The binding site on profilin poses a problem of mixed chemistry: exposed hydrophobic side chains lie among charged and polar groups, so a binder must cover the former without stranding the latter. The binder here is a helical miniprotein of 91 residues. All structures and binding effects are model predictions, and experiments might show otherwise.

Profilin target: MSWQSYVDNLMADGSCQDSAIVGYTDAKYVWAAHAGGTFSNITPQEIDVLIGKDRTSFFTNGMALGSKKCSVIRDSLHNEGDWTMDIRTKSQGGEPTYNITVGKAGKALVLVMGKEGVHGGQLNKKAFTMAEYLRKSGS

Starting binder: VIEEAEELIRRIEAFMEEFEEDSERRRAYYRYFRSGAEEFVKAFRKAEQQGSDSEAFEAFADNLEDFVEDLEDFYENGPDDPDFFDFLRRR

Computed backbone of the complex, before any changes:
Amino acid sequence: MSWQSYVDNLMADGSCQDSAIVGYTDAKYVWAAHAGGTFSNITPQEIDVLIGKDRTSFFTNGMALGSKKCSVIRDSLHNEGDWTMDIRTKSQGGEPTYNITVGKAGKALVLVMGKEGVHGGQLNKKAFTMAEYLRKSGS
Amino acid sequence: VIEEAEELIRRIEAFMEEFEEDSERRRAYYRYFRSGAEEFVKAFRKAEQQGSDSEAFEAFADNLEDFVEDLEDFYENGPDDPDFFDFLRRR
């Protein structure tokens, strides 16, 4: 199954405006992403921030994903059994904020960004479930 | 900017105390926000004692405001998925 088909699966219920599968080991780049979305622009440097050992600085400094500035809300990305991180886009000029969850599998990260009004809890379950599936499949 | 940040820090501390004291649902909110809350409080106290440059502190204050907004939204509205905290608790 192609990596794009996993992205299509994440987009299928209409809750997400963006999604991506991103490598974080040897192949540290975007493997597939929703066309025209923010996640297609994620850089290796941004991936390094997501998976890095420093789990504290990004709370107070923020981070960027595809150059979009974001706040980190909760981090359990390296916590066994959870493997998720919850993030929110920053508003620029009064635009809406959107929730993001990152789920970690064995070789890949699953990223989802909700449409306006989609709560972080819903996205957390979505990212966790796909990451769990990939982990069990060897990715 | 520092007085505004101090007020936001007090709001975090008040919310965390209220969350912890009230119910199992509110204790789940506390566990959800605890790491971020602790980092903001720690960073603020360090800045009070050592100072920081205005650009770095403005970024800190912006992120602090966003965190407080999210914390307050979760307190008032909760997640749409009523099973989310059961799901998180089981992990």
């Amino acid at each position: 199954m192609s990596w794009q088909s996993y992205v299509d699966n994440l987009m299928a219920d209409g809750s997400c405006q963006d999604s991506a599968i991103v490598g974080y080991t040897d192949a540290k780049y975007v493997w597939a992403a929703h066309a025209g979305g923010t996640f297609s622009n994620i850089t290796p440097q941004e991936i390094d921030v997501l998976i890095g050992k420093d789990r504290t600085s990004f709370f107070t400094n923020g981070m960027a994903l595809g150059s979009k500035k974001c706040s980190v809300i909760r981090d359990s990305l390296h916590n066994e059994g959870d493997w998720t991180m919850d993030i929110r886009t920053k508003s620029q000029g009064g635009e809406p904020t959107y929730n993001i969850t990152v789920g970690k599998a064995g070789k890949a990260l699953v990223l989802v960004m909700g449409k306006e009004g989609v709560h972080g809890g819903q996205l957390n379950k979505k990212a966790f479930t796909m990451a769990e599936y990939l982990r069990k499949s060897g990715s | 900017v520092i007085e505004e940040a101090e007020e936001l820090i007090r709001r975090i501390e008040a919310f965390m105390e209220e969350f912890e004291e009230d119910s199992e649902r509110r204790r789940a909110y506390y566990r959800y926000f605890r790491s971020g809350a602790e980092e903001f409080v720690k960073a603020f106290r360090k800045a009070e004692q050592q100072g920081s440059d205005s650009e770095a502190f403005e970024a800190f204050a912006d992120n602090l405001e966003d965190f407080v907004e999210d914390l307050e939204d979760f307190y008032e509205n909760g997640p749409d998925d009523p099973d989310f905290f059961d799901f998180l608790r089981r992990r």

Binder helices 2, 3 and 4 face the target. Mutations are always in the binder, and profilin residues are marked as the target's. Each mutant is compared with the parent sequence, meaning the best design up to that point.

## Mutant 1

The first mutation is A to L at position 43 in helix 2, where alanine only grazes target T60. The mutant is predicted to bind better and becomes the parent sequence. Leucine reaches target T56 and F59, probably covering surface that a methyl group leaves exposed. Binder E39 also gains a hydrogen bond to target T56, and binder D62 a salt bridge to target K90.

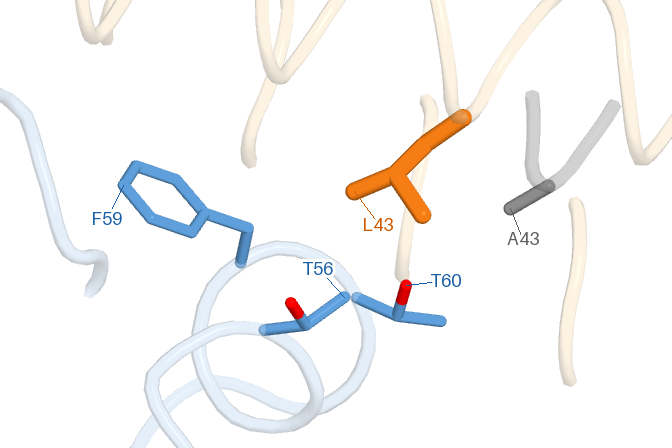
A to L at position 43, with the old side chain in gray, the new one in orange, and target T56, F59 and T60 in blue. Here and below, any dashes link polar atoms that lie close in one sampled model; the description keeps to bonds found in a majority of the models.

## Mutant 2

This mutant combines E to Q at position 39, L to I at position 43 and N to W at position 63. E39 and L43 both meet target T56 and F59, while N63, in helix 3, hydrogen-bonds to target K90 and the backbone of target F59 and T60. Predicted binding is far worse, and no reliable bound arrangement emerges. Tryptophan may be too bulky for the polar niche of N63, but the effects cannot be separated.

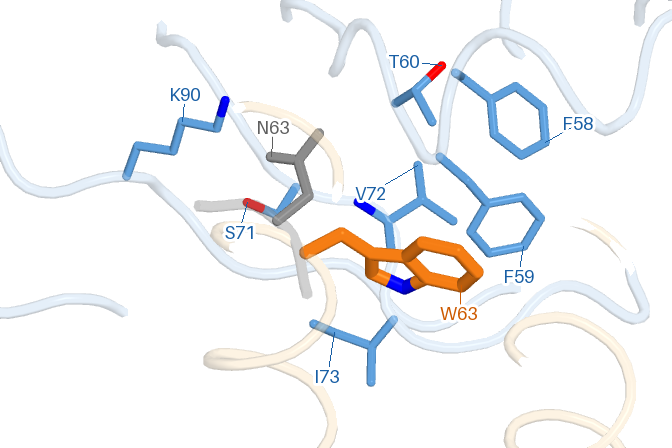
N to W at position 63, near target F59, T60, S71 and K90.

## Mutant 3

E to T at position 39 replaces a glutamate that hydrogen-bonds to target T56 and rests against target F59. The mutation is expected to reduce affinity. Threonine keeps the F59 contact but loses the hydrogen bond, plausibly for lack of reach. Polar contacts gained elsewhere apparently do not compensate.

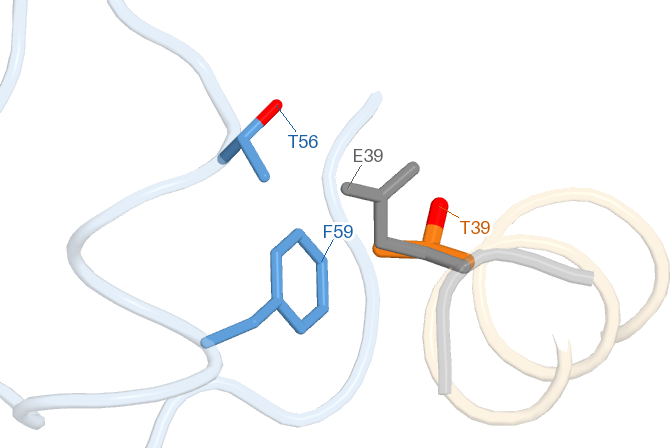
E to T at position 39, beside target T56 and F59.

## Mutant 4

F40 in helix 2 lies against target F59. With F to W at position 40, the binder is predicted to bind worse. Tryptophan still meets F59, but binder E39 loses its hydrogen bond to target T56, suggesting that the larger ring disturbs its neighbor.

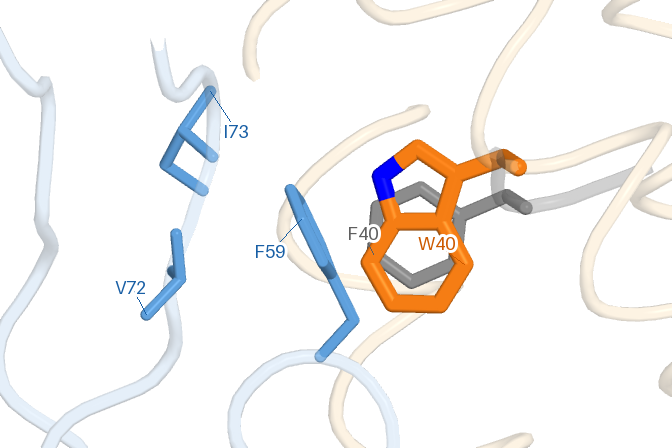
F to W at position 40, with target F59, V72 and I73.

## Mutant 5

D to V at position 70 replaces a helix 3 aspartate that touches target I73 and forms a salt bridge with target R88. This is expected to enhance affinity, and the mutation is carried forward. Valine contacts both residues, while binder E69 takes over the salt bridge. The likely benefit is a nonpolar partner for I73 that leaves the arginine's charge paired.

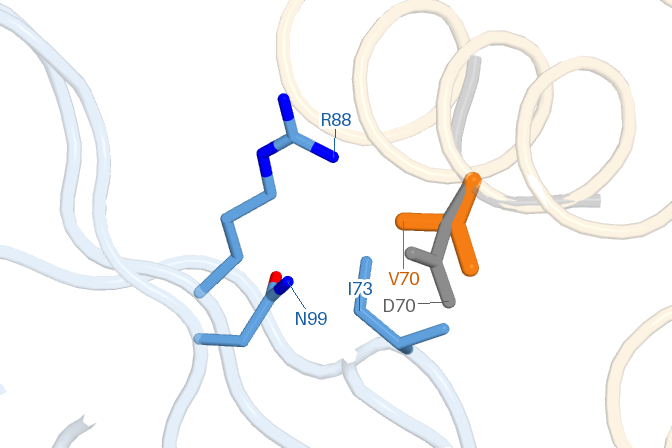
D to V at position 70, with target I73, R88 and N99.

## Mutant 6

A to N at position 59 alters a helix 3 residue in marginal contact with target T60. Predicted affinity is essentially unchanged, so the parent sequence stays. Asparagine is equally peripheral. The salt bridge from binder E69 to target R88 disappears, which suggests that it is not critical.

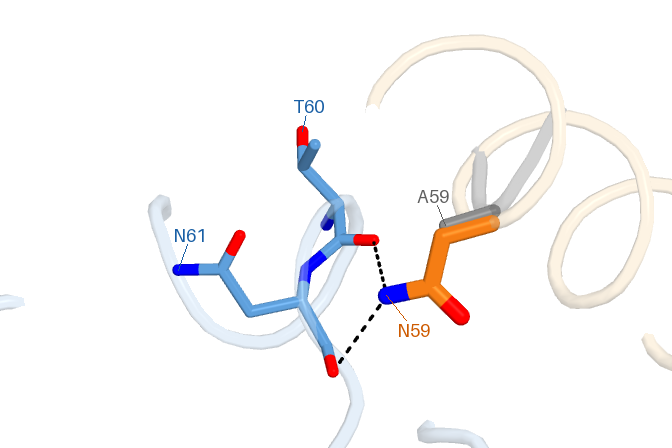
A to N at position 59, near target T60 and N61.

## Mutant 7

The terminal R91 forms a salt bridge with target D82, hydrogen-bonds to target T84 and N124, and touches target F128, but sits near the like charge of target R74. R to V at position 91 is predicted to bind about as well and is not retained. Valine contacts target D82 and F128, and relief of repulsion may offset the lost polar bonds.

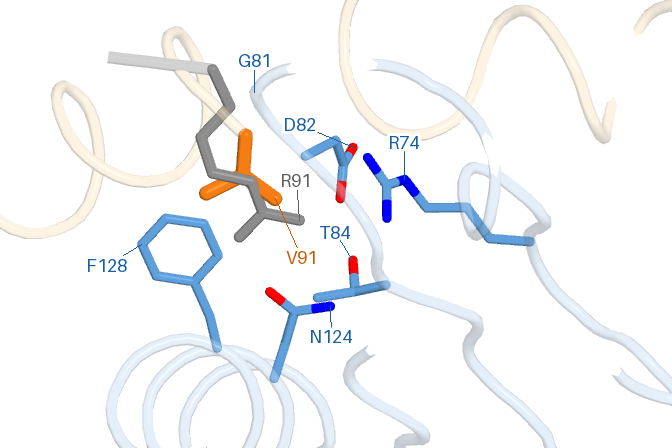
R to V at position 91, among target R74, D82, T84, N124 and F128.

## Mutant 8

Y to A at position 32 changes a helix 2 tyrosine that lies against target R74 and N124, hydrogen-bonds to target D86 and N124, and makes a backbone hydrogen bond with R74. A large reduction in affinity is expected. Alanine scarcely reaches R74, and binder E39 and L43 lose contact with target T56. The ring and hydroxyl probably help seat the whole helix.

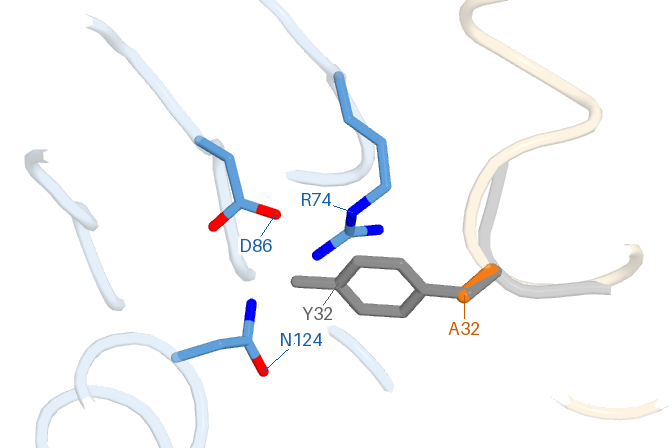
Y to A at position 32, with target R74, D86 and N124.

## Mutant 9

G36 in helix 2 only brushes target I73. The mutant with G to L at position 36 is predicted to bind far worse. It adopts no dependable binding orientation, possibly because leucine is too large for the gap between helix and target.

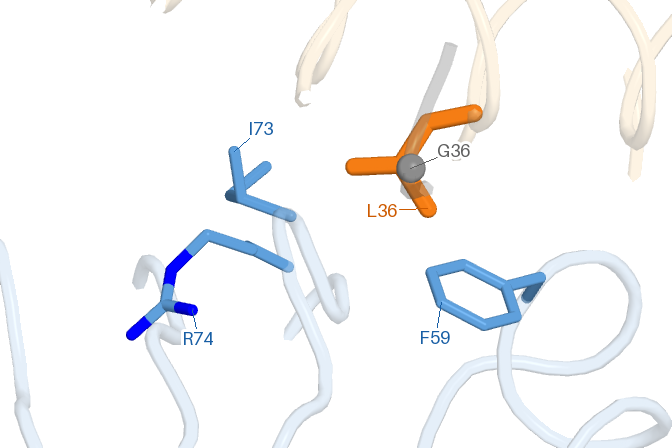
G to L at position 36, facing target F59, I73 and R74.

## Mutant 10

Here F to M at position 67 accompanies P to A at position 79 and F to W at position 84. F67 in helix 3 contacts target I73, the loop residue P79 meets target H119, and F84 in helix 4 covers target G121 and K125. Together they are expected to reduce affinity sharply. Methionine keeps the I73 contact, alanine makes no lasting contact, and tryptophan hydrogen-bonds to the G121 backbone but leaves K125. Poorer coverage of this end of the site may be responsible, though no mutation is isolated.

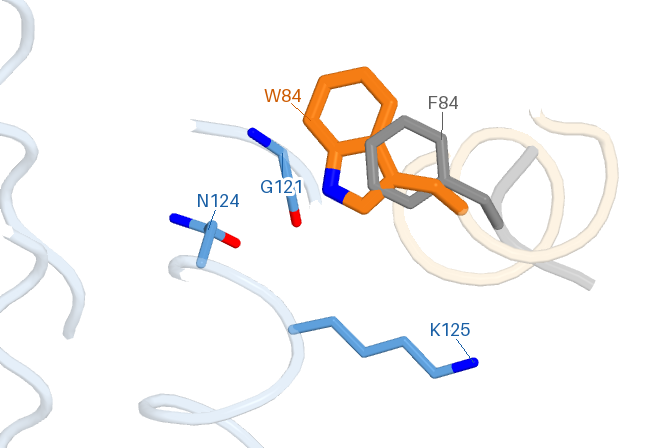
F to W at position 84, with target G121, N124 and K125.

## Mutant 11

Y to K at position 32 again replaces the tyrosine that engages target R74, D86 and N124. The binder is predicted to bind much worse. Lysine reproduces none of those interactions and brings positive charge close to R74. Since alanine also fares badly, losing tyrosine probably matters apart from any repulsion.

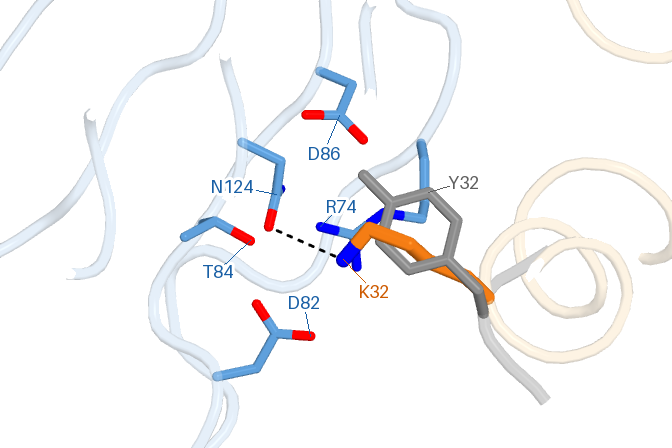
Y to K at position 32, near target R74, D82, D86 and N124.

## Mutant 12

The mutations are E to Q at position 39, F to M at position 40 and E to R at position 69. E39 and F40 contact target F59, E39 also bonds to target T56, and E69 pairs with target R88. Worse binding is predicted. Glutamine and methionine still touch F59, but the T56 hydrogen bond is gone. The new arginine faces a like charge in R88, from which binder V70 loses contact. Any of these could contribute.

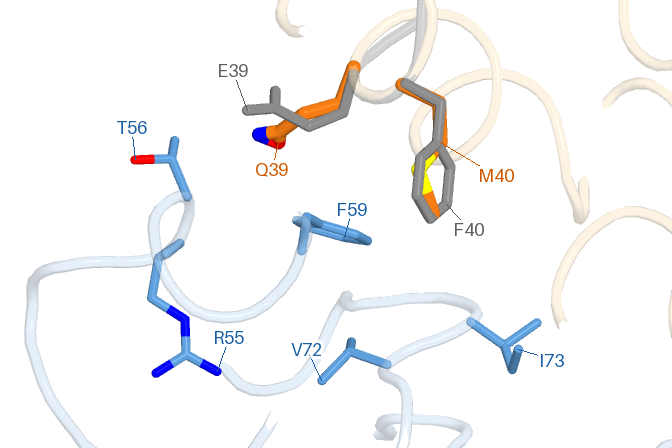
E to Q at position 39 and F to M at position 40, with target T56, F59 and I73.

## Mutant 13

F to Y at position 87 adds a hydroxyl to a helix 4 ring resting on target K125 and F128. Little change in affinity is expected, and the parent sequence is kept. Tyrosine preserves those contacts and hydrogen-bonds to target N124, while binder R91 loses its bond to target T84. The new bonding may merely repay that loss and the cost of stripping water from the hydroxyl.

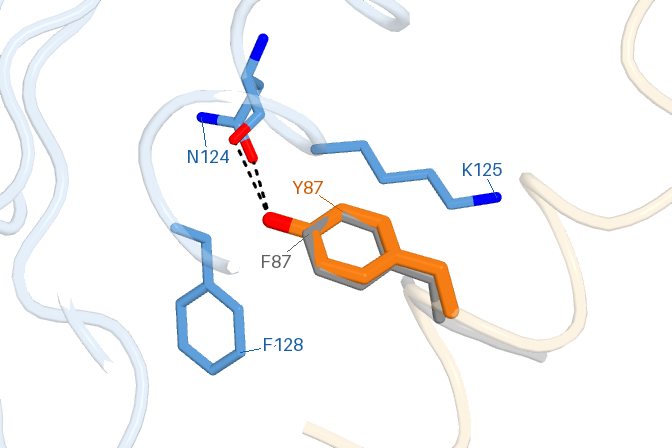
F to Y at position 87, with target N124, K125 and F128.

## Mutant 14

This mutant carries E to D at position 39, L to A at position 43 and F to Y at position 67. E39 hydrogen-bonds to target T56, L43 leans against the same residue, and F67 contacts target I73. The combination is predicted to bind worse. Aspartate loses the hydrogen bond and lies near the like-charged target D75, alanine makes only faint contacts, and tyrosine still meets I73. A looser hold on T56 is a likely cause, consistent with mutants 1 and 3.

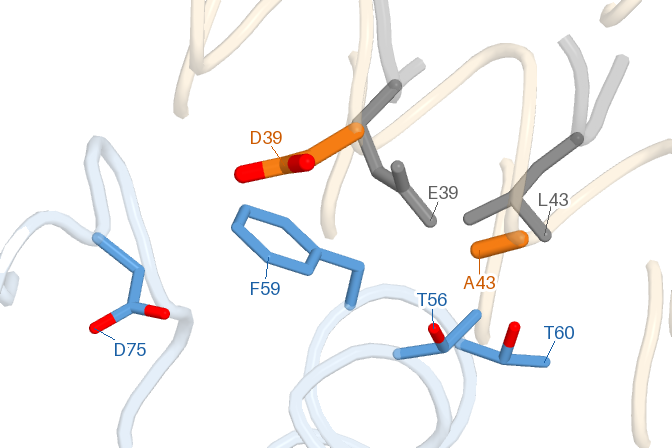
E to D at position 39 and L to A at position 43, with target T56, F59, T60 and D75.

## Mutant 15

I to L at position 12, G to A at position 36 and A to E at position 61 are made together. I12 in helix 1 and A61 in helix 3 have no persistent target contact, and G36 grazes target I73. The set is expected to enhance affinity, and all three enter the parent sequence. Only A36 contacts the target, at R74. Its methyl may fill a space too small for leucine and stabilize the helix, but the other mutations could contribute indirectly.

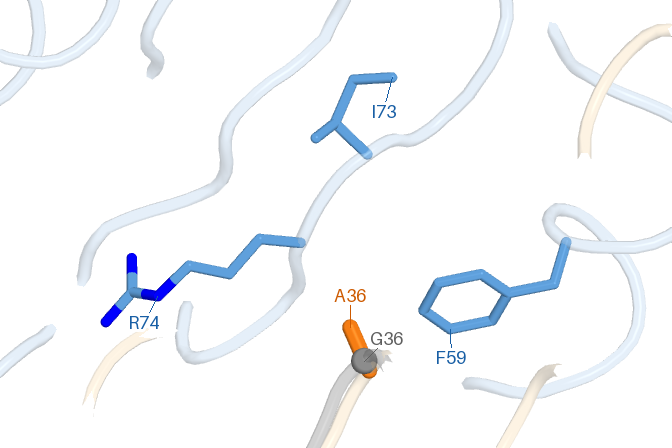
G to A at position 36, with target F59, I73 and R74.

## Mutant 16

D to Y at position 66 is combined with F to I at position 67 and P to Q at position 79. D66 hydrogen-bonds to target S71 and forms a salt bridge with target K90, F67 touches target I73, and P79 meets target H119 and Q122. Predicted binding is far worse, with no trustworthy placement on the target. Exchanging the charged D66 for a bulky ring is one plausible cause, but it is not tested alone.

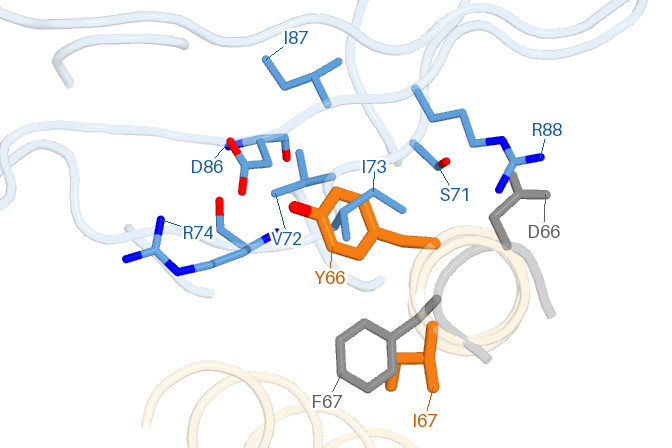
D to Y at position 66 and F to I at position 67, overlaid on the parent's pose near target S71, I73 and R88.

## Mutant 17

The mutations are A to T at position 36, A to K at position 59 and F to M at position 67. A36 contacts target R74, A59 skims target T60, and F67 meets target I73. The mutant is predicted to bind about equally well and is not adopted. Threonine keeps R74, reaches target F59 and hydrogen-bonds to the target D75 backbone, while lysine and methionine keep their predecessors' contacts. Each seems tolerated, though opposing effects could cancel.

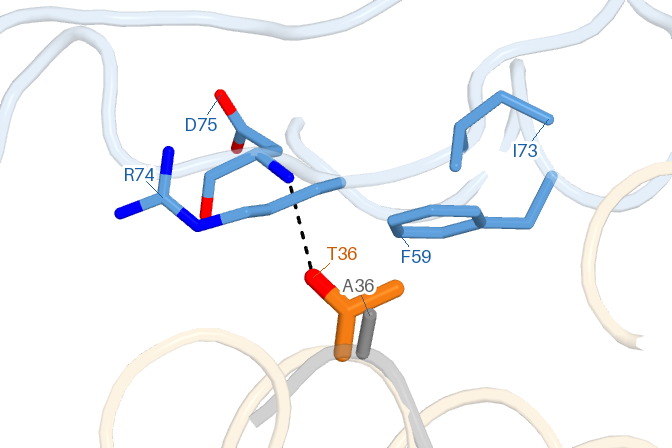
A to T at position 36, with target F59, I73, R74 and D75.

## Final design and site preferences

The best design is mutant 15, which carries L12, A36, L43, E61 and V70. It is predicted to bind far better than the starting binder, with a confidently modelled interface.

Final binder: VIEEAEELIRRLEAFMEEFEEDSERRRAYYRYFRSAAEEFVKLFRKAEQQGSDSEAFEAFEDNLEDFVEVLEDFYENGPDDPDFFDFLRRR

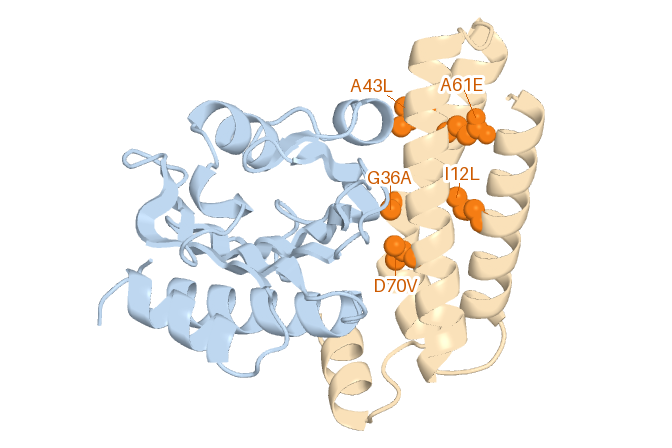
The final complex, with profilin in pale blue, the binder in pale orange, and side chains that differ from the start as orange spheres.

In helix 2, the predictions favor Y32 against target R74, D86 and N124, and a small residue such as alanine at position 36. Around target T56 and F59 they favor the long, hydrogen-bonding E39 and the hydrophobic F40 and L43.

In helix 3, the favored pattern is nonpolar V70 and F67 against target I73, with polar N63 and acidic D66 serving target S71 and K90. P79, F84 and F87 cover the target surface from H119 to F128. The cases for N63, D66, F67, P79 and F84 rest on contacts and combined mutations only, whereas positions 59, 87 and 91 tolerate the substitutions tried.

The predictions disfavor replacing Y32, shortening E39, and placing leucine at position 36 or tryptophan at position 40. Less certainly, they argue against large rings at positions 63 and 66 and new positive charge beside target R74 or R88.